# A minibinder on the long helix of a structural phage protein

The surface covered by this binder lay mostly along one helix of a structural phage protein. Histidines and glutamates lined one end, a phenylalanine and several leucines formed a hydrophobic middle, and the other end lay beside a strand and neighboring loops.

Target sequence: MSRKTTIRLTGDALTAARAVHGIHQQAHAREAELEREFQERLNELGRDAQEQMSRAWPVLMNAADLPMEELGEWELDASYLDDHGCAFLSKREEDARPSLGDLLQSMTASKH

Starting 86-residue minibinder: SMYEEIKKLLRELEEAIDAGASLEELFARLDEIGRKIEEFYEAVEEAAAEAVQGGAPYEDFQRALAELAEVGKEYFRLRRRVVDRL

The predicted pose of the binder on its target:
């Protein structure tokens, strides 16, 4: 028969318990450090890519004769570049869901 | 996809934790998932390079980075649960 007993630790036993506790604390501190390092790697990856794009896009906008206030409103399609030597810029549409009426109107509008 | 594979492994790890699996099994599962997350990180790193050079959409890189962050967060959450059993 097993019973739960509570023992207050003193002397050498308390010293040993402090050592066990310290090992647990170090393990958790190590885990927190690893997670922080991983998060910092992801943050740096995102920042580095963003910084490179922020330097390249103004050059592209200027070369395409587009106003700088439209920065971020354009998408680059470079999918044809290797095979055909061409690329395209397309302006992003605002996120608007067309109603059924809007869709029908646009379909009939092409009839003139 | 790497994202869906890692999510599946994380769900299996959580089930093993809940079932009281041995620490040996749990650390082996963490090691496998950690290797897969590192492979995923390398793939996202390549997606970043492709996006910067105009070879792939930047939005694909952003989505992949968000997916990697999600599985990483869950991975460390489960690591803490395993360490709590030491």
């Amino acid at each position: 028969m097993s019973r739960k007993t509570t023992i207050r630790l003193t002397g050498d036993a308390l010293t040993a318990a402090r050592a066990v506790h310290g090992i647990h604390q170090q393990a958790h501190a190590r885990e927190a450090e690893l997670e922080r390092e991983f998060q910092e790697r992801l943050n740096e990856l995102g920042r580095d890519a963003q910084e490179q794009m922020s330097r390249a896009w103004p050059v592209l906008m200027n070369a395409a004769d587009l106003p700088m206030e439209e920065l971020g409103e354009w998408e680059l399609d470079a999918s044809y570049l290797d095979d055909h030597g061409c690329a395209f810029l397309s302006k992003r549409e605002e996120d608007a869901r067309p109603s059924l009426g809007d869709l029908l109107q646009s379909m009939t509008a092409s009839k003139h | 996809s790497m994202y869906e594979e890692i999510k599946k492994l994380l769900r299996e790890l959580e089930e093993a934790i809940d079932a009281g699996a041995s620490l040996e099994e749990l650390f082996a599962r963490l090691d496998e998932i950690g290797r897969k997350i590192e492979e995923f990180y390398e793939a996202v790193e390549e997606a970043a390079a492709e996006a910067v050079q105009g070879g792939a959409p930047y939005e694909d890189f952003q989505r992949a980075l968000a997916e990697l962050a999600e599985v990483g967060k869950e991975y460390f959450r489960l690591r803490r649960r395993v360490v709590d059993r030491l």

Every structure and binding outcome here was computed, not measured in an experiment. Mutations always refer to the binder, as do residues not labeled as the target's. Each variant was made from and compared with the working design, the best one up to that point.

## The hydrophobic middle and the histidine end

Y41W+L68W enlarged two central side chains. Y41, on binder helix 2, had rested against target R41, L42 and L45, and L68, on helix 3, against target F38 and L42. The pair was predicted to destabilize the complex severely. No reliable binding arrangement emerged. The tryptophans may have been too bulky, although neither was tested alone.

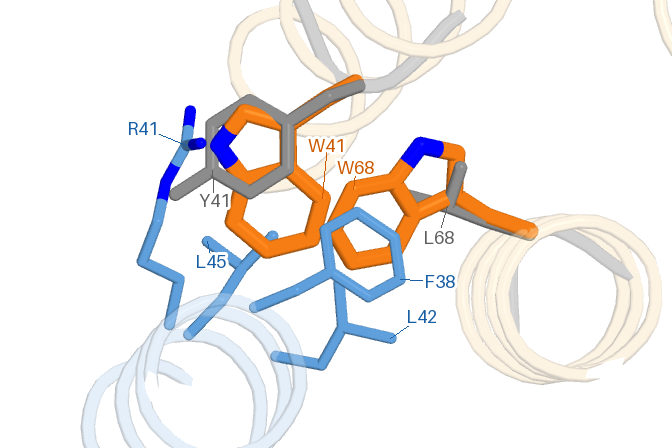
Y41W+L68W is laid onto the earlier pose, with old side chains in gray, new ones in orange, and target F38, R41, L42 and L45 in blue. Dashes in these pictures mark polar contacts in a single prediction; only those that persist from model to model count as bonds in the text.

In E45K+E67Q+E74D+L86I, E45 had grazed target L45, the terminal L86 had made a backbone hydrogen bond to target H24, and the other two lacked steady partners. The predicted effect was neutral, and the working design stayed unchanged. K45 lay against target L45, while I86 touched target H24 without the hydrogen bond, suggesting some latitude at these positions.

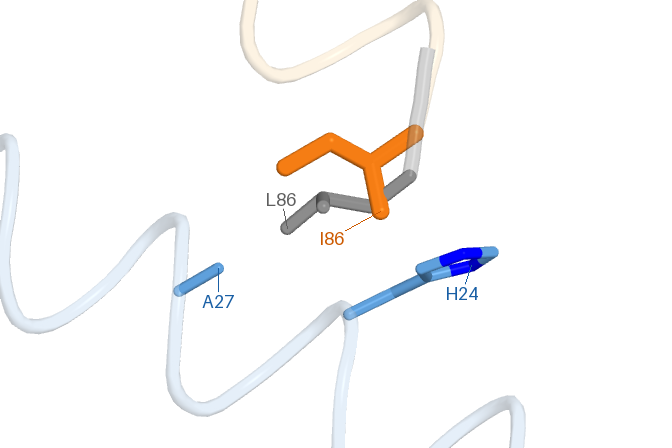
L86I is shown with target H24 and A27.

E38L+E45N+R80T+V83A replaced E38 and R80, which had formed salt bridges with target R41 and E35, respectively. E45 had brushed target L45, and V83 had met target A27, H28 and E31. By the model, this variant was far less likely to bind. It had no dependable placement, plausibly because it gave up complementary charges along with some packing.

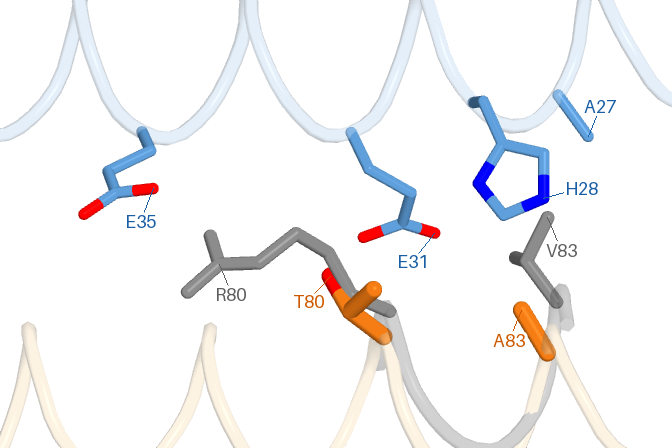
R80T+V83A is shown with target A27, H28, E31 and E35.

A48N+F76W altered A48, which had only skimmed target L45, and F76, a helix 3 ring set against target L34, E35 and F38. It was predicted to impair binding. W76 kept those partners and N48 reached target A49, but V52, L65 and L68 lost contact with target A49, L42 and F38, respectively. Added bulk may have disturbed the fit farther along the helix.

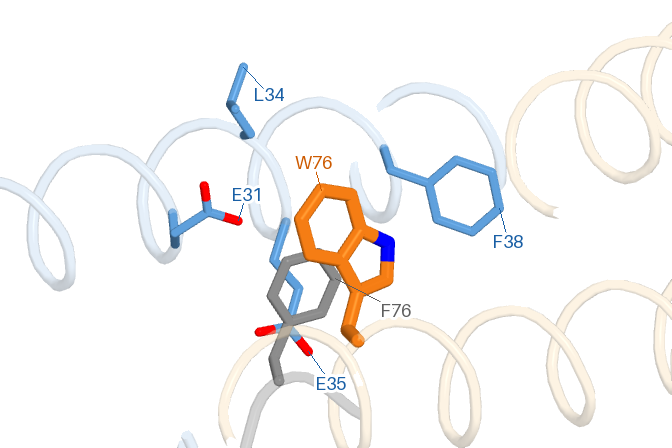
F76W appears with target E31, L34, E35 and F38.

E38R+L86G changed the salt-bridge partner of target R41 and the residue whose backbone bonded to target H24. The predicted effect was negative. Neither replacement held a steady contact, and the binder shifted, breaking the E59 salt bridge to target R92 and separating L65 from target L42 and V83 from target H28. Repulsion between R38 and target R41 may have contributed.

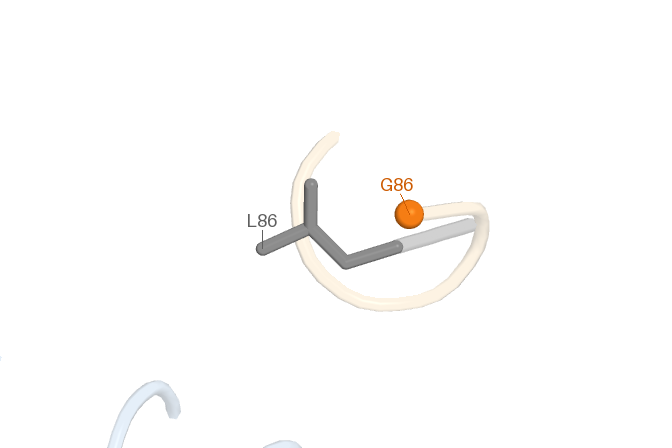
L86G is shown with the old binder laid onto the new pose and no target residue close enough to draw.

## The flanks of the hydrophobic patch

Before A48D+Y58F, A48 had lightly touched target L45, while Y58 had hydrogen-bonded to target Q50 and leaned on target M53. The mutations were predicted to be damaging. In a shifted pose, D48 met target L45, and F58 met target A49 and M53. Losing the tyrosine hydroxyl and placing a carboxylate against leucine were both plausible costs.

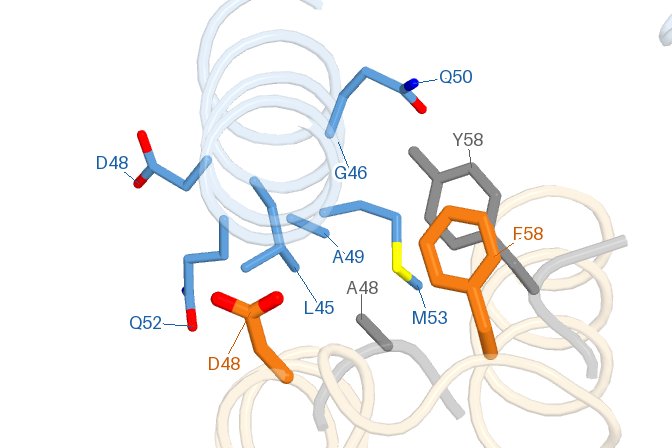
A48D+Y58F is shown with target L45, G46, D48, A49, Q50, Q52 and M53.

I37L+L86I swapped isomers at I37, which had contacted target F38, and L86, bonded through its backbone to target H24. The swaps were predicted to be tolerated, with no clear gain, and were not kept. I86 retained the bond, but L37 lost steady contact, and E59 left both target R92 and the like-charged target E75. The contact at position 37 therefore seemed dispensable.

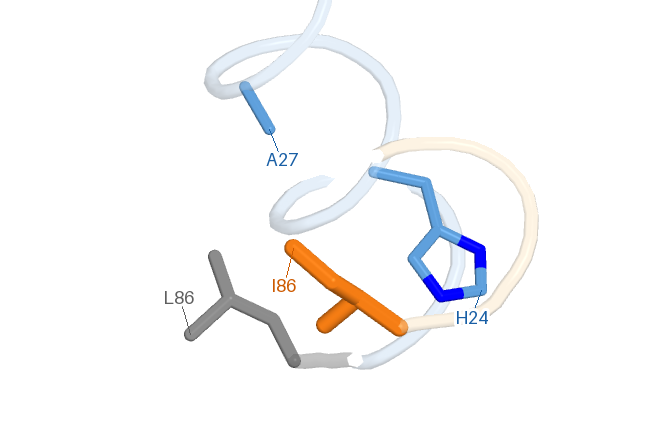
L86I appears beside target H24 and A27.

G34N+I37L+Y41F+E45L ran along helix 2. G34 had lacked a steady partner, I37 had met target F38, Y41 had covered target R41, L42 and L45, and E45 had grazed that last leucine. The variant was predicted to impair binding greatly. F41 kept its neighbors and binder L45 met target L45, while N34 and L37 made no lasting contact and L65 lost target L42. These modest changes did not explain so large a decline.

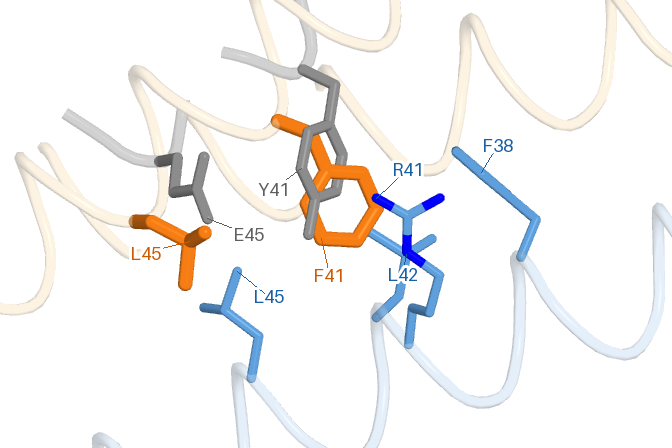
Y41F+E45L is shown with target F38, R41, L42 and L45.

## The strand and the adjoining helix face

G55P+A56S changed the start of helix 3, where neither residue had consistently touched the target. It was predicted to stabilize the complex and became the working design. With the binder repositioned, P55 nestled against target G72, W74, E75 and R92. S56 hydrogen-bonded to target E75 and R92, including a backbone bond with the glutamate. V52 also gained a backbone hydrogen bond with target W57, and A48 settled against target L45. Proline suits the first turn of a helix and serine offers a small polar group, so together they probably helped seat this corner on the strand.

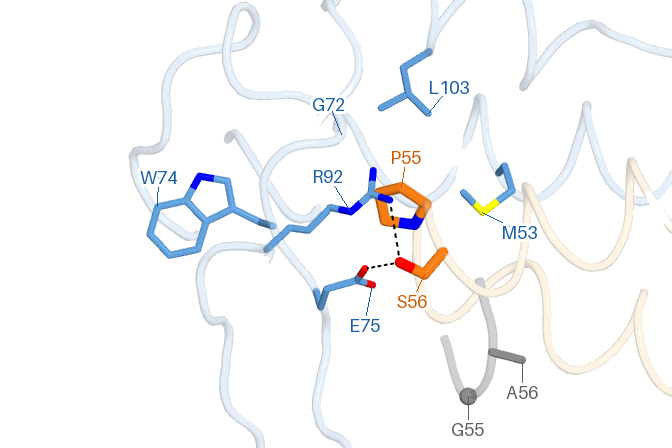
G55P+A56S is shown with target M53, G72, W74, E75 and R92, the old binder laid onto the new pose.

On that background came A51K+L65I+F76H+V83L. A51 had brushed target M53, L65 had contacted target L42, F76 had covered target L34, E35 and F38, and V83 had met target H28 and E31. The model made this variant less likely to bind. K51 had no steady partner, I65 moved to target L45, and L83 added target A27. H76 hydrogen-bonded to target E31 but left target F38. The shifted binder gained an R80 salt bridge to target E31 and lost the bond to target W57. The new polar contacts apparently did not repay these losses.

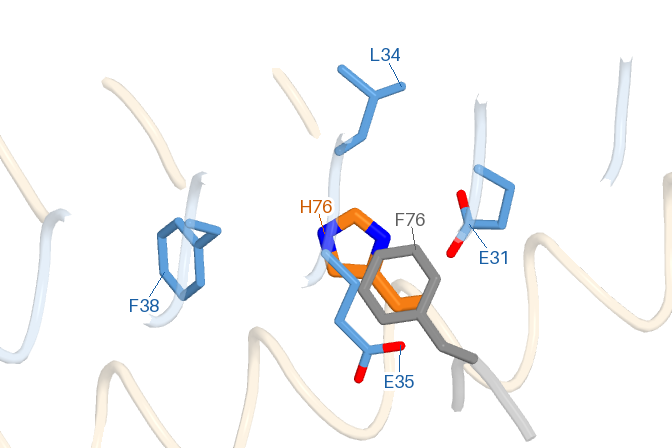
F76H appears with target E31, L34, E35 and F38.

In A48V+V52E+L65I+G72A, A48 and L65 had rested on target L45 and L42, respectively, and G72 had skimmed target F38. V52 had touched target M53 and bonded to target W57. The predicted effect was strongly negative. V48 and A72 gained packing, but E52 touched only target Q52, and I65 again switched to target L45. The binder moved, costing P55 and S56 part of their hold. A charge at position 52 or altered branching at 65 could have upset the fit.

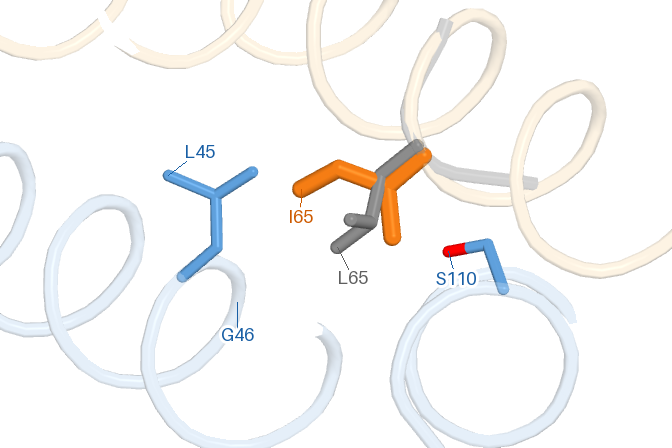
L65I is shown with target L45, G46 and S110, the old binder laid onto the new pose.

## The surface around target F38

Y41K+L68P replaced the tyrosine lying on target R41, L42 and L45 and the leucine lying on target F38 and L42. It was predicted to be highly damaging. The model found no convincing bound arrangement. Lysine would bring positive charge toward target R41, and a mid-helix proline could distort helix 3, so either might have been responsible.

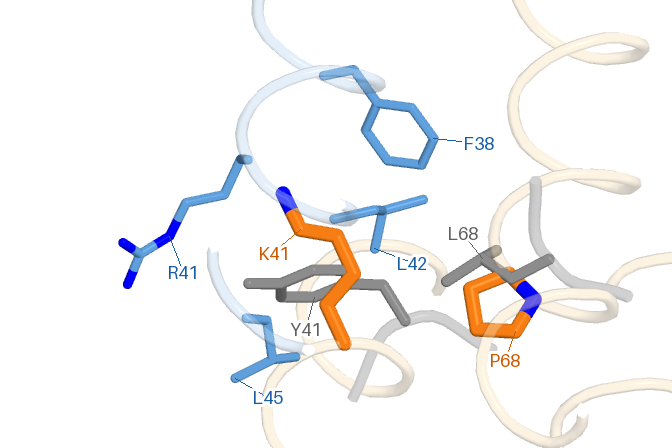
Y41K+L68P is shown with target F38, R41, L42 and L45.

V52A+F76E shortened the residue engaging target M53 and W57 and put an acid in place of the ring on target L34, E35 and F38. The complex was predicted to be greatly destabilized. No trustworthy pose remained. Glutamate probably suited this hydrophobic, acid-rimmed site poorly, though trimming V52 may also have mattered.

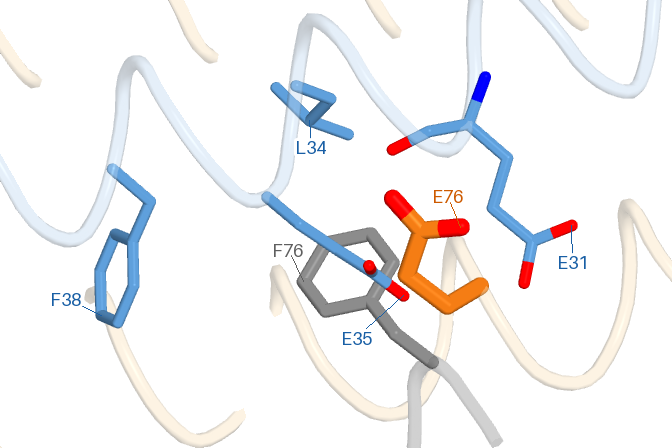
F76E appears with target E31, L34, E35 and F38.

I37Y+D84N changed I37, beside target F38, and D84, hydrogen-bonded to target H28. The pair was predicted to impair binding. Both replacements preserved those interactions, but L68 lost target F38. The tyrosine may have crowded that leucine, or neutral asparagine may have been a poorer partner for histidine.

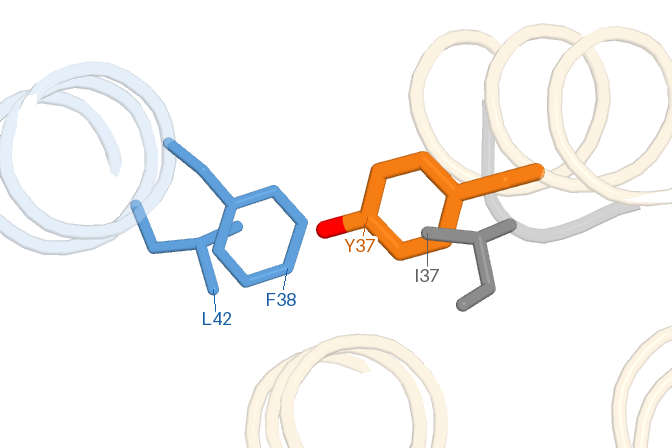
I37Y is shown with target F38 and L42.

## The turn between binder helices 2 and 3

A48F+P55R put large side chains where A48 had met target L45 and P55 had met target G72, W74, E75 and R92. By the model, binding became much less likely. In the altered pose, F48 lay against target A49, Q52 and M53, while R55 only grazed target A78, L81 and D82. The hydrogen bonds from V52 to target W57 and from S56 to target E75 disappeared, suggesting that the turn had been dislodged from the strand.

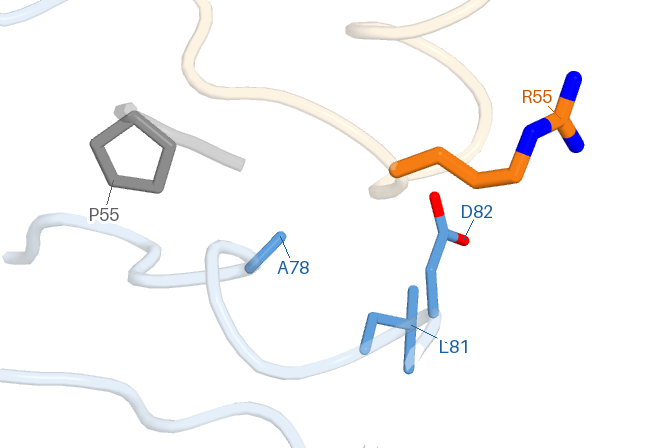
P55R is shown with target A78, L81 and D82, the old binder laid onto the new pose.

G34A+E45K+V52I+Q53Y modified helix 2. G34 had no regular partner, E45 had rested on target L45, V52 had engaged target M53 and W57, and Q53 had made only glancing contact with target W57, E75 and L76. The variant was predicted to improve binding and became the working design. Y53 lay against target L76 and A78 and formed a backbone-to-backbone hydrogen bond with that leucine. I52 kept the valine's interactions and added target Q52. A34 remained without a partner and K45 stayed on target L45, while A48 lost that leucine and V83 lost target H28. Fuller packing at positions 52 and 53 seemed the likeliest benefit, though no mutation was isolated.

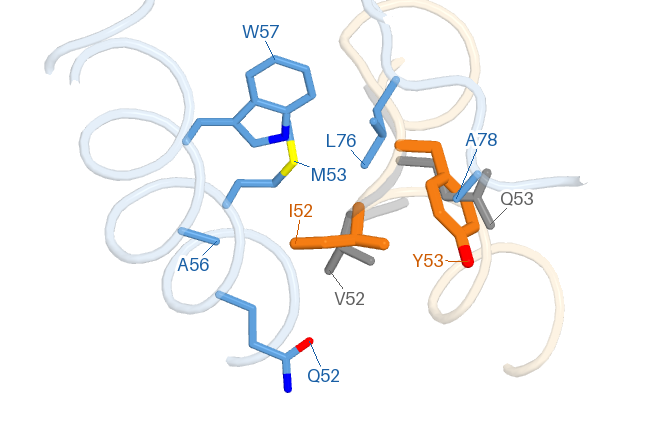
V52I+Q53Y is shown with target Q52, M53, A56, W57, L76 and A78.

## The whole interface

The best design overall carried G34A+E45K+V52I+Q53Y+G55P+A56S and was, by the model, far more likely to bind than the starting design.

Its sequence: SMYEEIKKLLRELEEAIDAGASLEELFARLDEIARKIEEFYEAVKEAAAEAIYGPSPYEDFQRALAELAEVGKEYFRLRRRVVDRL

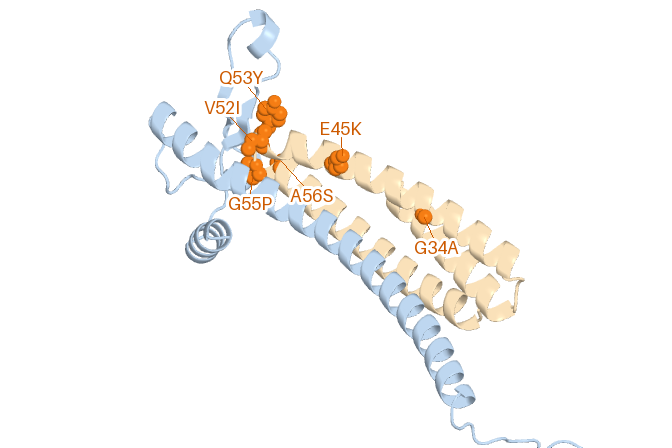
The whole final complex shows the target in pale blue, the binder in pale orange, and side chains that differ from the start as orange spheres.

Along the target helix, the predictions favored keeping the original hydrophobic side chains. Y41, F61, L65, L68 and F76 together covered target L34, F38, L42 and L45, and every variant in which position 65 left target L42 fared worse. Around this core, the favored design paired E38, E59 and R79 with oppositely charged target R41, R92 and E31, respectively. It also kept Y58 beside target Q50 and M53, and D84 bonded to target H28.

At the turn, the predictions favored a branched hydrophobic residue at 52, tyrosine at 53, proline at 55 and serine at 56, extending packing and backbone hydrogen bonds to target W57 and the strand around target E75 and L76.

Because mutations always came in groups, the cautions applied to combinations. The predictions disfavored variants with tryptophan, polar or charged replacements in the core, proline in the middle of helix 3, anything larger than the alanine at 48, or no acid at 38. They likewise argued against alanine or glutamate at 52 and arginine at 55.